Changing a nanobody's interface with a DUF4304 domain-containing protein

The target is a DUF4304 domain-containing protein from Eubacteriales, possibly a single domain of it: MTFFEKEMRKLFQHGLSFQETIFAGRACYGKLDEDIRVRMEFATEGVADHYSALKVTLLNRKEGPIDSLLLRFSEVLGRKQTTNPNFREGMFPHIWKDGNDFAWYVCQPTAADYKTLADAVGSYTSMFQGEDLSQGMGDMTL

The starting binder is a nanobody of 112 residues: EVQLVESGGGLVQAGGSLRLSCVASGIRIRGPMLAWYRQPPGNERDWVATIRGDKTKYADSVKGRFTVSRDNAKNTLYLQMNSLEPEDTATYYCWDLKRQIWGQGTLVTVSS

The two are predicted to dock like this:
């Protein structure tokens, strides 16, 4: 089991749920309903092997990508106080390459952090459950 | 510039009610996906509710007691909180999920 698969499974342990799940590389695909799939992946923001966000993409079987959300750890989890004297106040958890594998840097996310991420993903994706593409994001415009 | 400003917090006795407001500027309140979060004293942020269009989802701990609504004319998101418990004591924040913009927060204290 890869580092990314283990971390994604922690989200499922803390309240995230889909009908079917498939792990592929750094990504997990979940089934939201017959028409909509969810791709979840740890994402870089311009620095190779530095994963600072969780990207969530809604995929329609017919239309492909229909929406996405970039959950930056610095915003969703907030800045963390660290016991490491080399880091200043306001640093955030992120994933960095460590030899031939990966590790959390700054600090390990807590159980509450995994729940926060799981809730953010679940609350976002659930808004699209049962949605017909012909109706779209149907928000009223002024 | 996009801003979210919360208000309506205060001291209330257990079993009481409060309505929080989140006034948006720089965006229309109905456009974005918005959430309410809360941070109890000395604890991490907890998700409360999220709204997108006409759909709303609530955390299990508040389901049935809290209701999210909008007033598009006032560009305001509301959180109606009923049957308040001491465990609901927290600073409540409004959050734009996609823009990742937080309000400053409003404190709710529920006394036993």
């Amino acid at each position: 089991m890869t580092f990314f698969e283990k971390e994604m499974r922690k989200l499922f342990q803390h309240g995230l749920s889909f009908q079917e799940t498939i792990f592929a590389g750094r990504a997990c695909y979940g089934k939201l309903d017959e028409d909509i799939r969810v791709r979840m992946e740890f994402a870089t923001e311009g620095v190779a092997d530095h994963y600072s966000a969780l990207k969530v993409t809604l995929l329609n079987r017919k239309e492909g990508p229909i929406d996405s959300l970039l959950l930056r750890f610095s915003e969703v989890l907030g800045r963390k106080q660290t016991t490491n004297p080399n880091f200043r106040e306001g640093m955030f958890p992120h994933i960095w390459k460590d030899g031939n594998d990966f590790a959390w840097y700054v600090c390990q996310p807590t159980a509450a952090d995994y729940k926060t991420l799981a809730d953010a993903v679940g609350s976002y994706t659930s808004m699209f459950q049962g949605e017909d593409l012909s109706q779209g994001m149907g928000d009223m415009t002024l | 510039e996009v801003q979210l400003v919360e208000s309506g917090g205060g001291l209330v006795q257990a079993g009481g009610s409060l309505r929080l407001s989140c006034v948006a500027s720089g965006i229309r309140i109905r456009g974005p996906m918005l959430a309410w979060y809360r941070q109890p004293p000395g604890n991490e942020r907890d998700w409360v509710a999220t709204i997108r269009g006409d759909k709303t989802k609530y955390a299990d701990s508040v389901k049935g007691r809290f209701t999210v609504s909008r007033d598009n004319a006032k560009n305001t998101l509301y959180l109606q909180m009923n049957s308040l418990e001491p465990e609901d004591t927290a600073t409540y924040y409004c959050w734009d999920l996609k823009r990742q913009i937080w309000g400053q927060g409003t404190l709710v204290t529920v006394s036993s």

The site on the target combines a strand (Asp67 to Leu71), helical residues (Glu75, Val76 and a stretch from Ala112 to Phe128) and a loop running from Gln129 to Glu131. The nanobody approaches it with all three CDR loops and part of its framework. Residues are numbered sequentially along each chain, without an antibody numbering scheme. All structures and all verdicts on binding come from computation, and none from measurement. Every change is made in the binder, and each design is built on and compared with the incumbent, the best design up to that point.

Design 1. The change is R52T, in CDR2. The binder's Arg52 lies against the target's Met127, Phe128 and Met137, hydrogen-bonds to the backbone of Met127 and forms a salt bridge with Glu131. The predicted effect is strongly negative, and Arg52 stays. The variant cannot be placed reliably on the target. Threonine is short and uncharged, so it probably supplies neither the reach nor the charge that arginine brings to this spot.

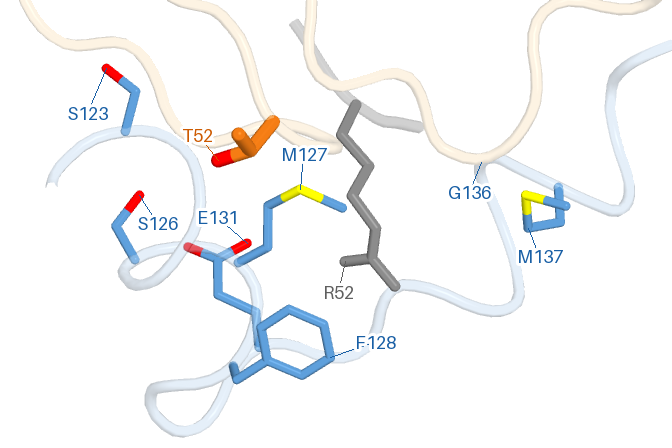
R52T near target Met127, Phe128 and Glu131, with the old side chain in gray, the new one in orange and target residues in blue. Dashes in these pictures mark polar contacts in a single prediction; a bond that most other predictions lack is treated as absent in the text.

Design 2. Three CDR2 changes come together: R52K, G53K and K55R. Arg52 has the contacts just described, Gly53 has no consistent partner, and Lys55 rests on the target's Met127 while hydrogen-bonding to the backbone of Gln129. Affinity is expected to stay about level, and the incumbent is retained. In a shifted pose, Lys52 still touches Met127 and Phe128 but lacks the hydrogen bond and salt bridge. Arg55 preserves the contacts of Lys55 and also reaches Glu131, while Lys53 finds no regular partner. Long, positive side chains seem partly interchangeable here, although a gain at one position could conceal a loss at another.

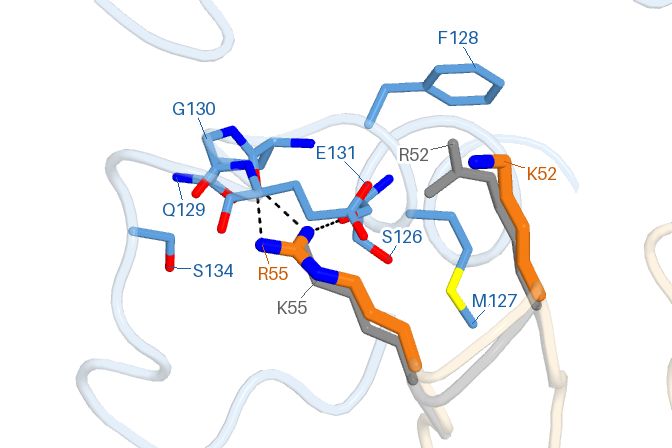
K55R and R52K beside target Met127, Phe128, Gln129 and Glu131.

Design 3. R52F puts an aromatic ring in place of the arginine that spans the target's Met127, Phe128 and Glu131. This is predicted to weaken binding greatly, and the change is dropped. No dependable pose emerges. Although phenylalanine might seem a match for the nonpolar neighbors, it is rigid and has neither a charge nor a side-chain hydrogen-bond donor. Bulk alone is evidently a poor substitute for arginine.

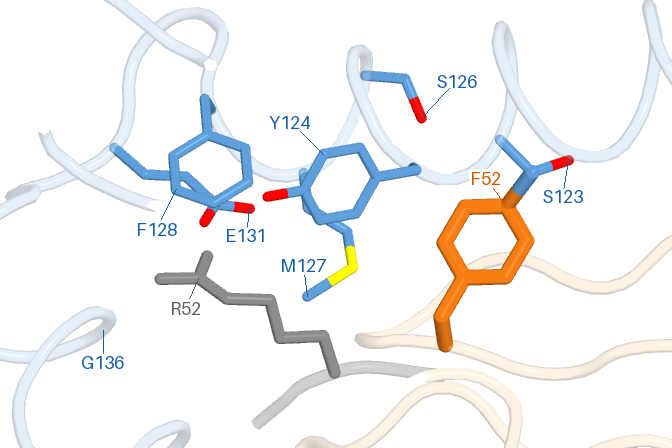
R52F with target Met127, Phe128 and Glu131 nearby.

Design 4. L97Y alters a CDR3 leucine that only grazes the target's Leu69. The modelled interface improves, and this design becomes the incumbent. Tyr97 lies against Leu69 and Tyr124 and hydrogen-bonds to Ser123, while the binder's Arg52 gives up its contact with Met137. Tyrosine probably suits the position because its ring bridges the target's strand and helix and its hydroxyl finds a polar partner.

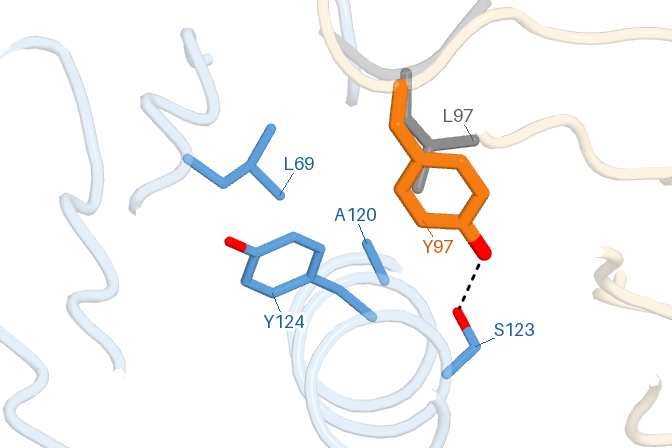
L97Y among target Leu69, Ala120, Ser123 and Tyr124.

Design 5. K55G in CDR2 is paired with Q100N in CDR3. Lys55 contacts the target's Met127 and the backbone of Gln129. In the incumbent, Gln100 hydrogen-bonds to the backbone at Leu70 and Arg72 and touches Leu71 and Glu75. The pair is expected to reduce affinity sharply and is discarded. The model settles on no trustworthy arrangement. Glycine removes a side chain and may loosen CDR2, while asparagine shortens the reach of the amide, so either change or both could be responsible.

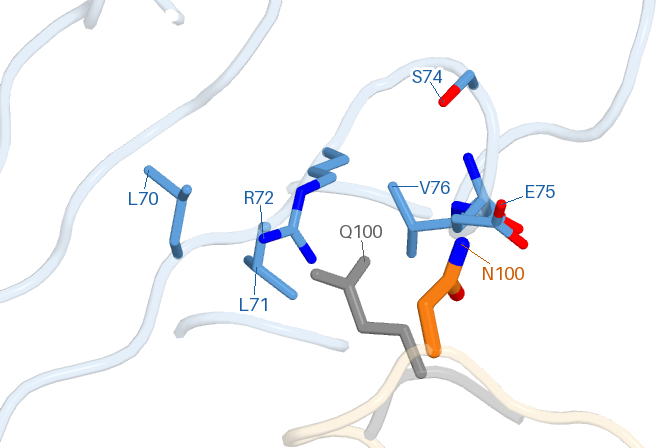
Q100N, with the variant laid onto the earlier design's pose, near target Leu70, Leu71, Arg72 and Glu75.

Design 6. The changes are I51M and Q100E. The binder's Ile51 just brushes the target's Met127, and Gln100 sits along Leu70 to Arg72 and Glu75. The modelled interface deteriorates, so the incumbent stands. Met51 is as marginal a contact as isoleucine was. Glu100 forms a salt bridge with Arg72, keeps the hydrogen bond to its backbone and touches Leu71 and Glu75, but loses the bond to Leu70. A negative charge beside Glu75 may cost more than the salt bridge returns, though I51M could also contribute.

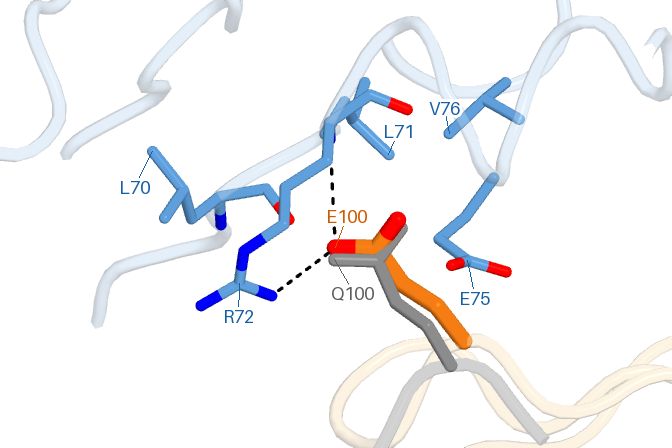
Q100E beside target Leu71, Arg72 and Glu75.

Design 7. Q100S, made alone, replaces the glutamine that bonds to the target's backbone at Leu70 and Arg72. It is predicted to strengthen binding and is carried forward. Ser100 gives up those backbone bonds, and instead sits against Glu75 and hydrogen-bonds to it. A compact, neutral hydroxyl may fit beside this carboxylate more comfortably than an amide or an acid does. A residue can thus touch less of the target and still be favored.

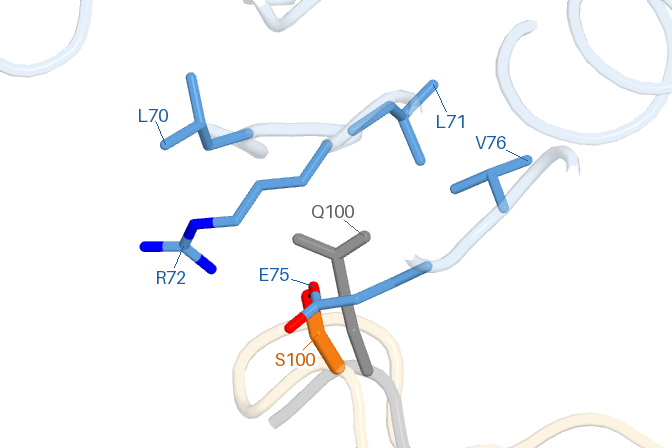
Q100S near target Leu70, Arg72 and Glu75.

Design 8. R99L replaces a CDR3 arginine that makes no lasting contact with the target. The predicted effect is negative, and Arg99 is kept. Leu99 has no regular partner either, but its neighbor Ser100 trades the hydrogen bond with the target's Glu75 for one with the backbone of Leu70. The loss may therefore be indirect, arising from the shape of the loop or from the removal of a positive charge.

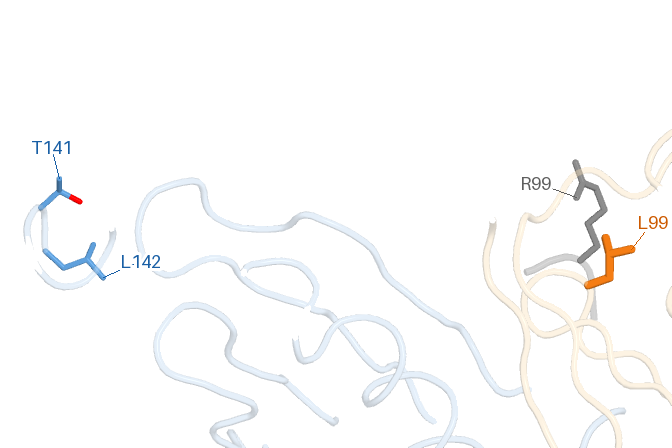
R99L with target Thr141 and Leu142.

Design 9. K98L changes the CDR3 lysine that forms a salt bridge with the target's Asp67. Binding is predicted to weaken severely, leaving the incumbent in place. The variant has no reliable docked position. Leucine retains a nonpolar stem but cannot pair with a carboxylate, which suggests that the charge of Lys98 helps fasten CDR3 to the target's strand.

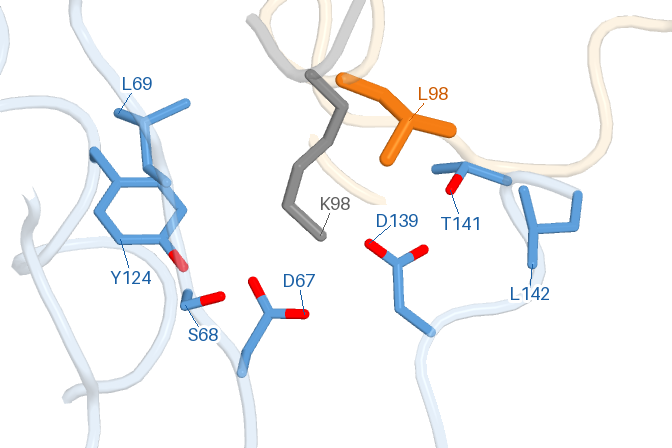
K98L, with the variant laid onto the earlier design's pose, near target Asp67, Ser68 and Leu69.

Design 10. W95Y and Y97F exchange aromatic residues in CDR3. Trp95 leans on the target's Val76, while Tyr97 contacts Leu69 and Tyr124 and hydrogen-bonds to Ser123. The modelled interface deteriorates badly, and neither change is adopted. The position of the binder becomes uncertain. A smaller ring at 95 may cover less nonpolar surface, and phenylalanine at 97 lacks the hydroxyl for Ser123, but the two effects cannot be separated.

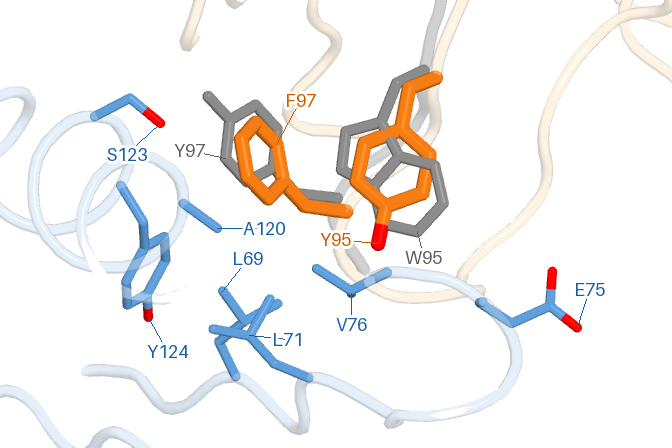
Y97F and W95Y near target Leu69, Val76, Ser123 and Tyr124.

Design 11. P32A in CDR1 accompanies G53R and K57N in CDR2. Neither Pro32 nor Gly53 engages the target consistently, and Lys57 lies across its Ser126 and Met127. Together the changes are expected to enhance affinity, and all three enter the incumbent. Ala32 remains without a partner. Arg53 forms salt bridges with Glu131 and Asp139, also resting against the latter, and Asn57 hydrogen-bonds to Ser126. These polar contacts offer a plausible explanation, but no single change can be credited. Lysine at 53 found no such partners in design 2, so a positive charge there does not guarantee a salt bridge.

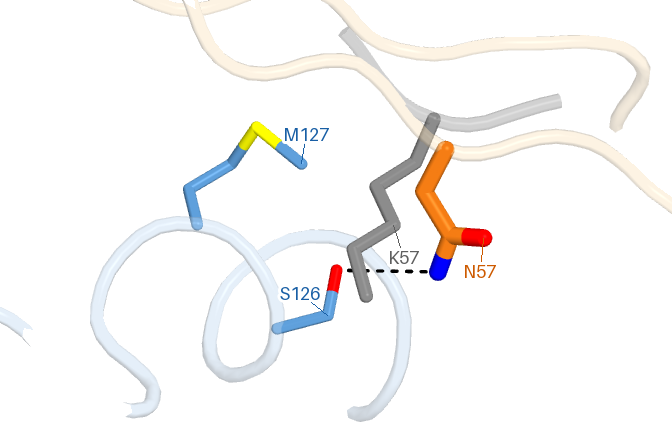
K57N beside target Ser126 and Met127.

Design 12. Y97I substitutes a branched aliphatic side chain for the tyrosine that meets the target's Leu69, Ser123 and Tyr124. A large reduction in affinity is expected, and Tyr97 stays. Ile97 reaches only Leu69. Elsewhere, the binder's Ser100 no longer sits snugly against Glu75, and its Trp102 loses a hydrogen bond to the backbone of that residue. A new salt bridge from binder Glu44 to target Lys80 does not compensate. Like the original leucine, isoleucine appears unable to span strand and helix.

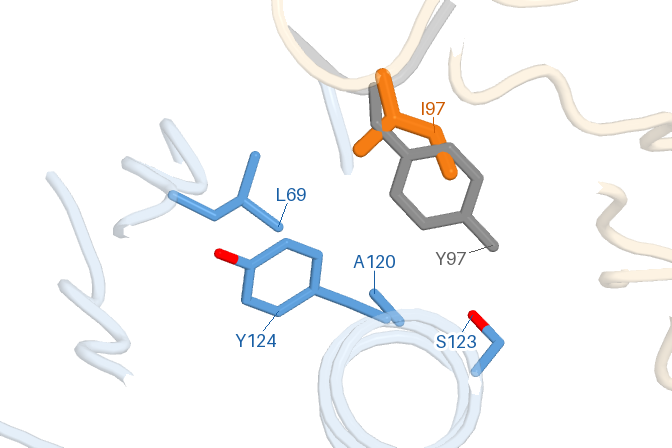
Y97I among target Leu69, Ser123 and Tyr124.

Design 13. T56R is combined with Y97E. Thr56, in CDR2, has only a glancing contact with the target's Met127, whereas Tyr97 fills the space by Leu69, Ser123 and Tyr124. The predicted effect is heavily negative, and both changes are set aside. No convincing complex is obtained. Glutamate would put a charge against largely nonpolar surface, which is a likely cause given design 12, although the part played by Arg56 is unknown.

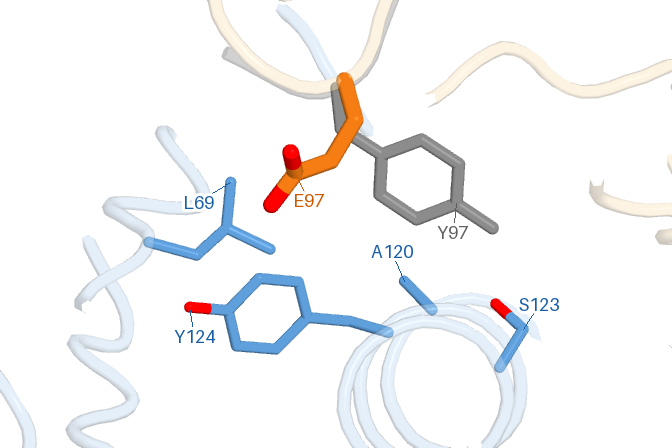
Y97E, with the variant laid onto the earlier design's pose, near target Leu69, Ser123 and Tyr124.

Design 14. R28T alters a CDR1 arginine that touched the target's Leu142 in the starting design but has no persistent contact in the incumbent. Predicted binding is essentially unchanged, and the change is not taken up. Thr28 also stays clear of the target, which probably explains why the size and charge of this side chain matter little.

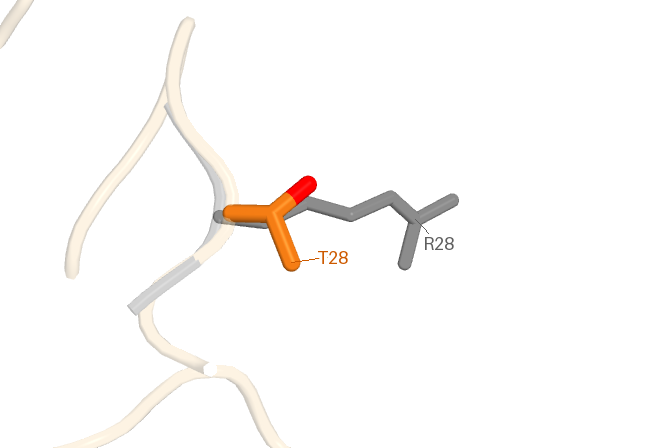
R28T, with no target residue close enough to be drawn.

Design 15. The changes are R52S and Y97F. Arg52 engages the target's Met127, Phe128 and Glu131, and Tyr97 its Leu69, Ser123 and Tyr124. The combination is predicted to weaken binding and is rejected. The nanobody adopts a different pose, in which Ser52 touches Ser123 and Met127 and hydrogen-bonds to the backbone of Ser123, while Phe97 lies against Leu71 and Ala120. These contacts apparently fall short of the ones they replace. The loss is milder than with R52T alone, perhaps because this alternative pose is available.

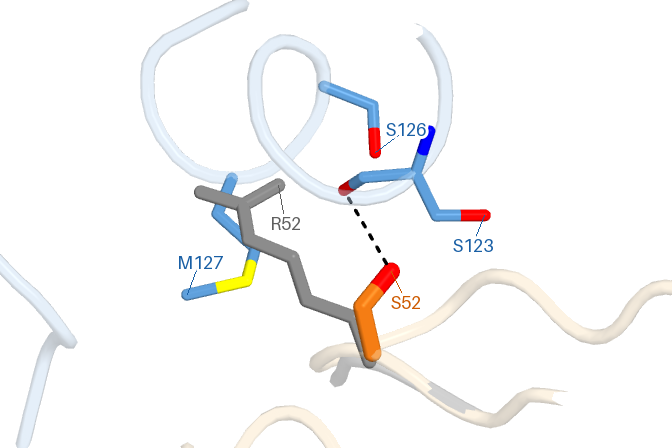
R52S, with the old binder laid onto the new pose, near target Ser123, Ser126 and Met127.

Design 16. R30E reverses the charge of a CDR1 residue that only skims the target's Leu142. The modelled interface neither improves nor deteriorates appreciably, so the incumbent keeps Arg30. Glu30 makes no sustained contact. Position 30 seems too peripheral for its charge to count for much.

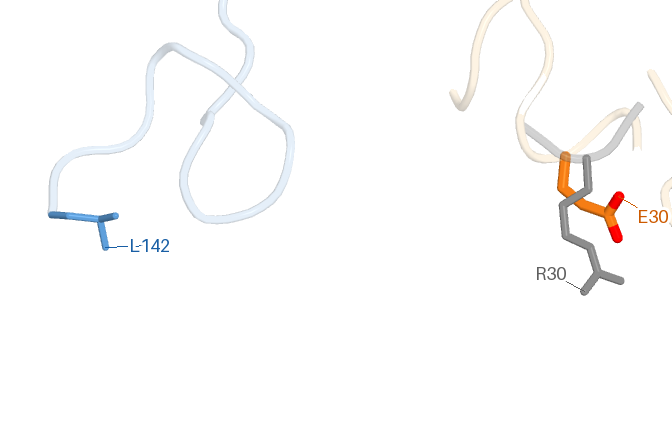
R30E near target Leu142.

Design 17. R30E returns together with M33I, also in CDR1. Arg30 lies at the fringe near the target's Leu142, and Met33 contacts its Tyr124, Met127 and Phe128. The predicted effect is positive, and both changes pass into the new incumbent. Glu30 again has no partner. Ile33 keeps Tyr124 and Phe128 but lets go of Met127, and the binder's Glu44 is no longer close to the like charge of the target's Asp113. Since R30E alone made little difference, M33I is the likely source of the gain. The stiffer isoleucine may seat better against the aromatic rings, and the eased repulsion may also help.

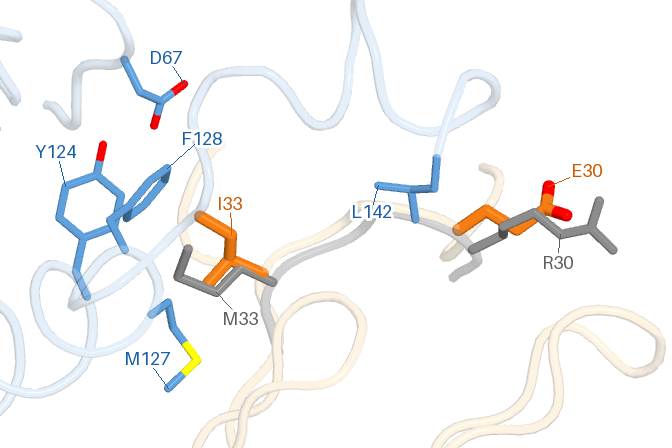
M33I and R30E with target Tyr124, Met127, Phe128 and Leu142.

Design 18. T50L enlarges a CDR2 residue that sits against the target's Met127. It is expected to reduce affinity drastically, and Thr50 is retained. The prediction yields no secure placement. Leucine would ordinarily suit a methionine neighbor, so the likeliest inference is that there is too little room for it against the helix.

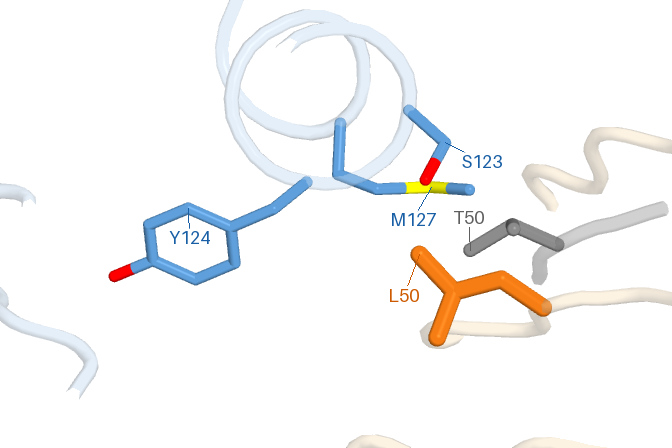
T50L beside target Ser123, Tyr124 and Met127.

The best design overall is design 17, which carries R30E, P32A, M33I, G53R, K57N, L97Y and Q100S. Its interface is modelled with confidence, and it is predicted to bind far more strongly than the starting nanobody.

Its sequence is: EVQLVESGGGLVQAGGSLRLSCVASGIRIEGAILAWYRQPPGNERDWVATIRRDKTNYADSVKGRFTVSRDNAKNTLYLQMNSLEPEDTATYYCWDYKRSIWGQGTLVTVSS

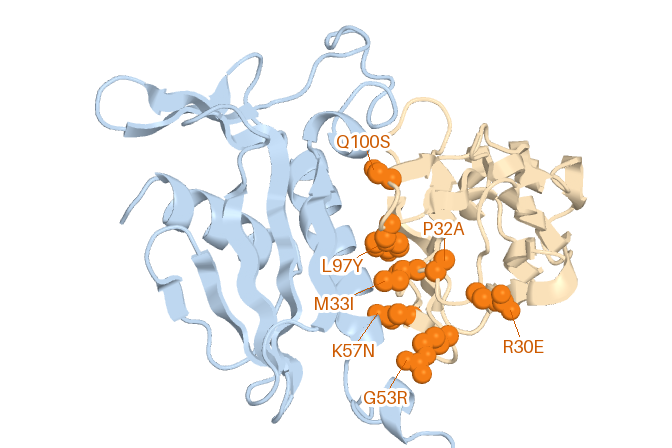
The whole final complex, with the target in pale blue, the binder in pale orange and the side chains that differ from the start as orange spheres.

Against this target, the predictions favor a nonpolar center flanked by polar and positive groups. At the center, they favor tyrosine at binder position 97, to span the target's Leu69 and Tyr124 and bond to Ser123, and isoleucine at 33 against Tyr124 and Phe128. Position 50 appears to need a small side chain beside Met127. Trp95 covers the target's Leu71 and Val76, and Trp47 its Asp119 and Ser123, although neither was tested by itself.

Around this center, the predictions favor long, positive side chains in CDR2: Arg52 and Arg53 toward the target's Glu131, and lysine or arginine at 55 by Met127 and Gln129. Asn57 supplies a hydrogen bond to Ser126, though it and Arg53 were assessed only as part of a group. In CDR3, the preferred residues are lysine at 98 for the target's Asp67, a small hydroxyl at 100 for Glu75, and arginine over leucine at 99, despite its lack of direct contact. Positions 28 and 30 appear tolerant. The changes to avoid, by these predictions, are uncharged replacements at 52 or 98, loss of the tyrosine at 97, extra bulk at 50 and, less certainly, an acid at 100.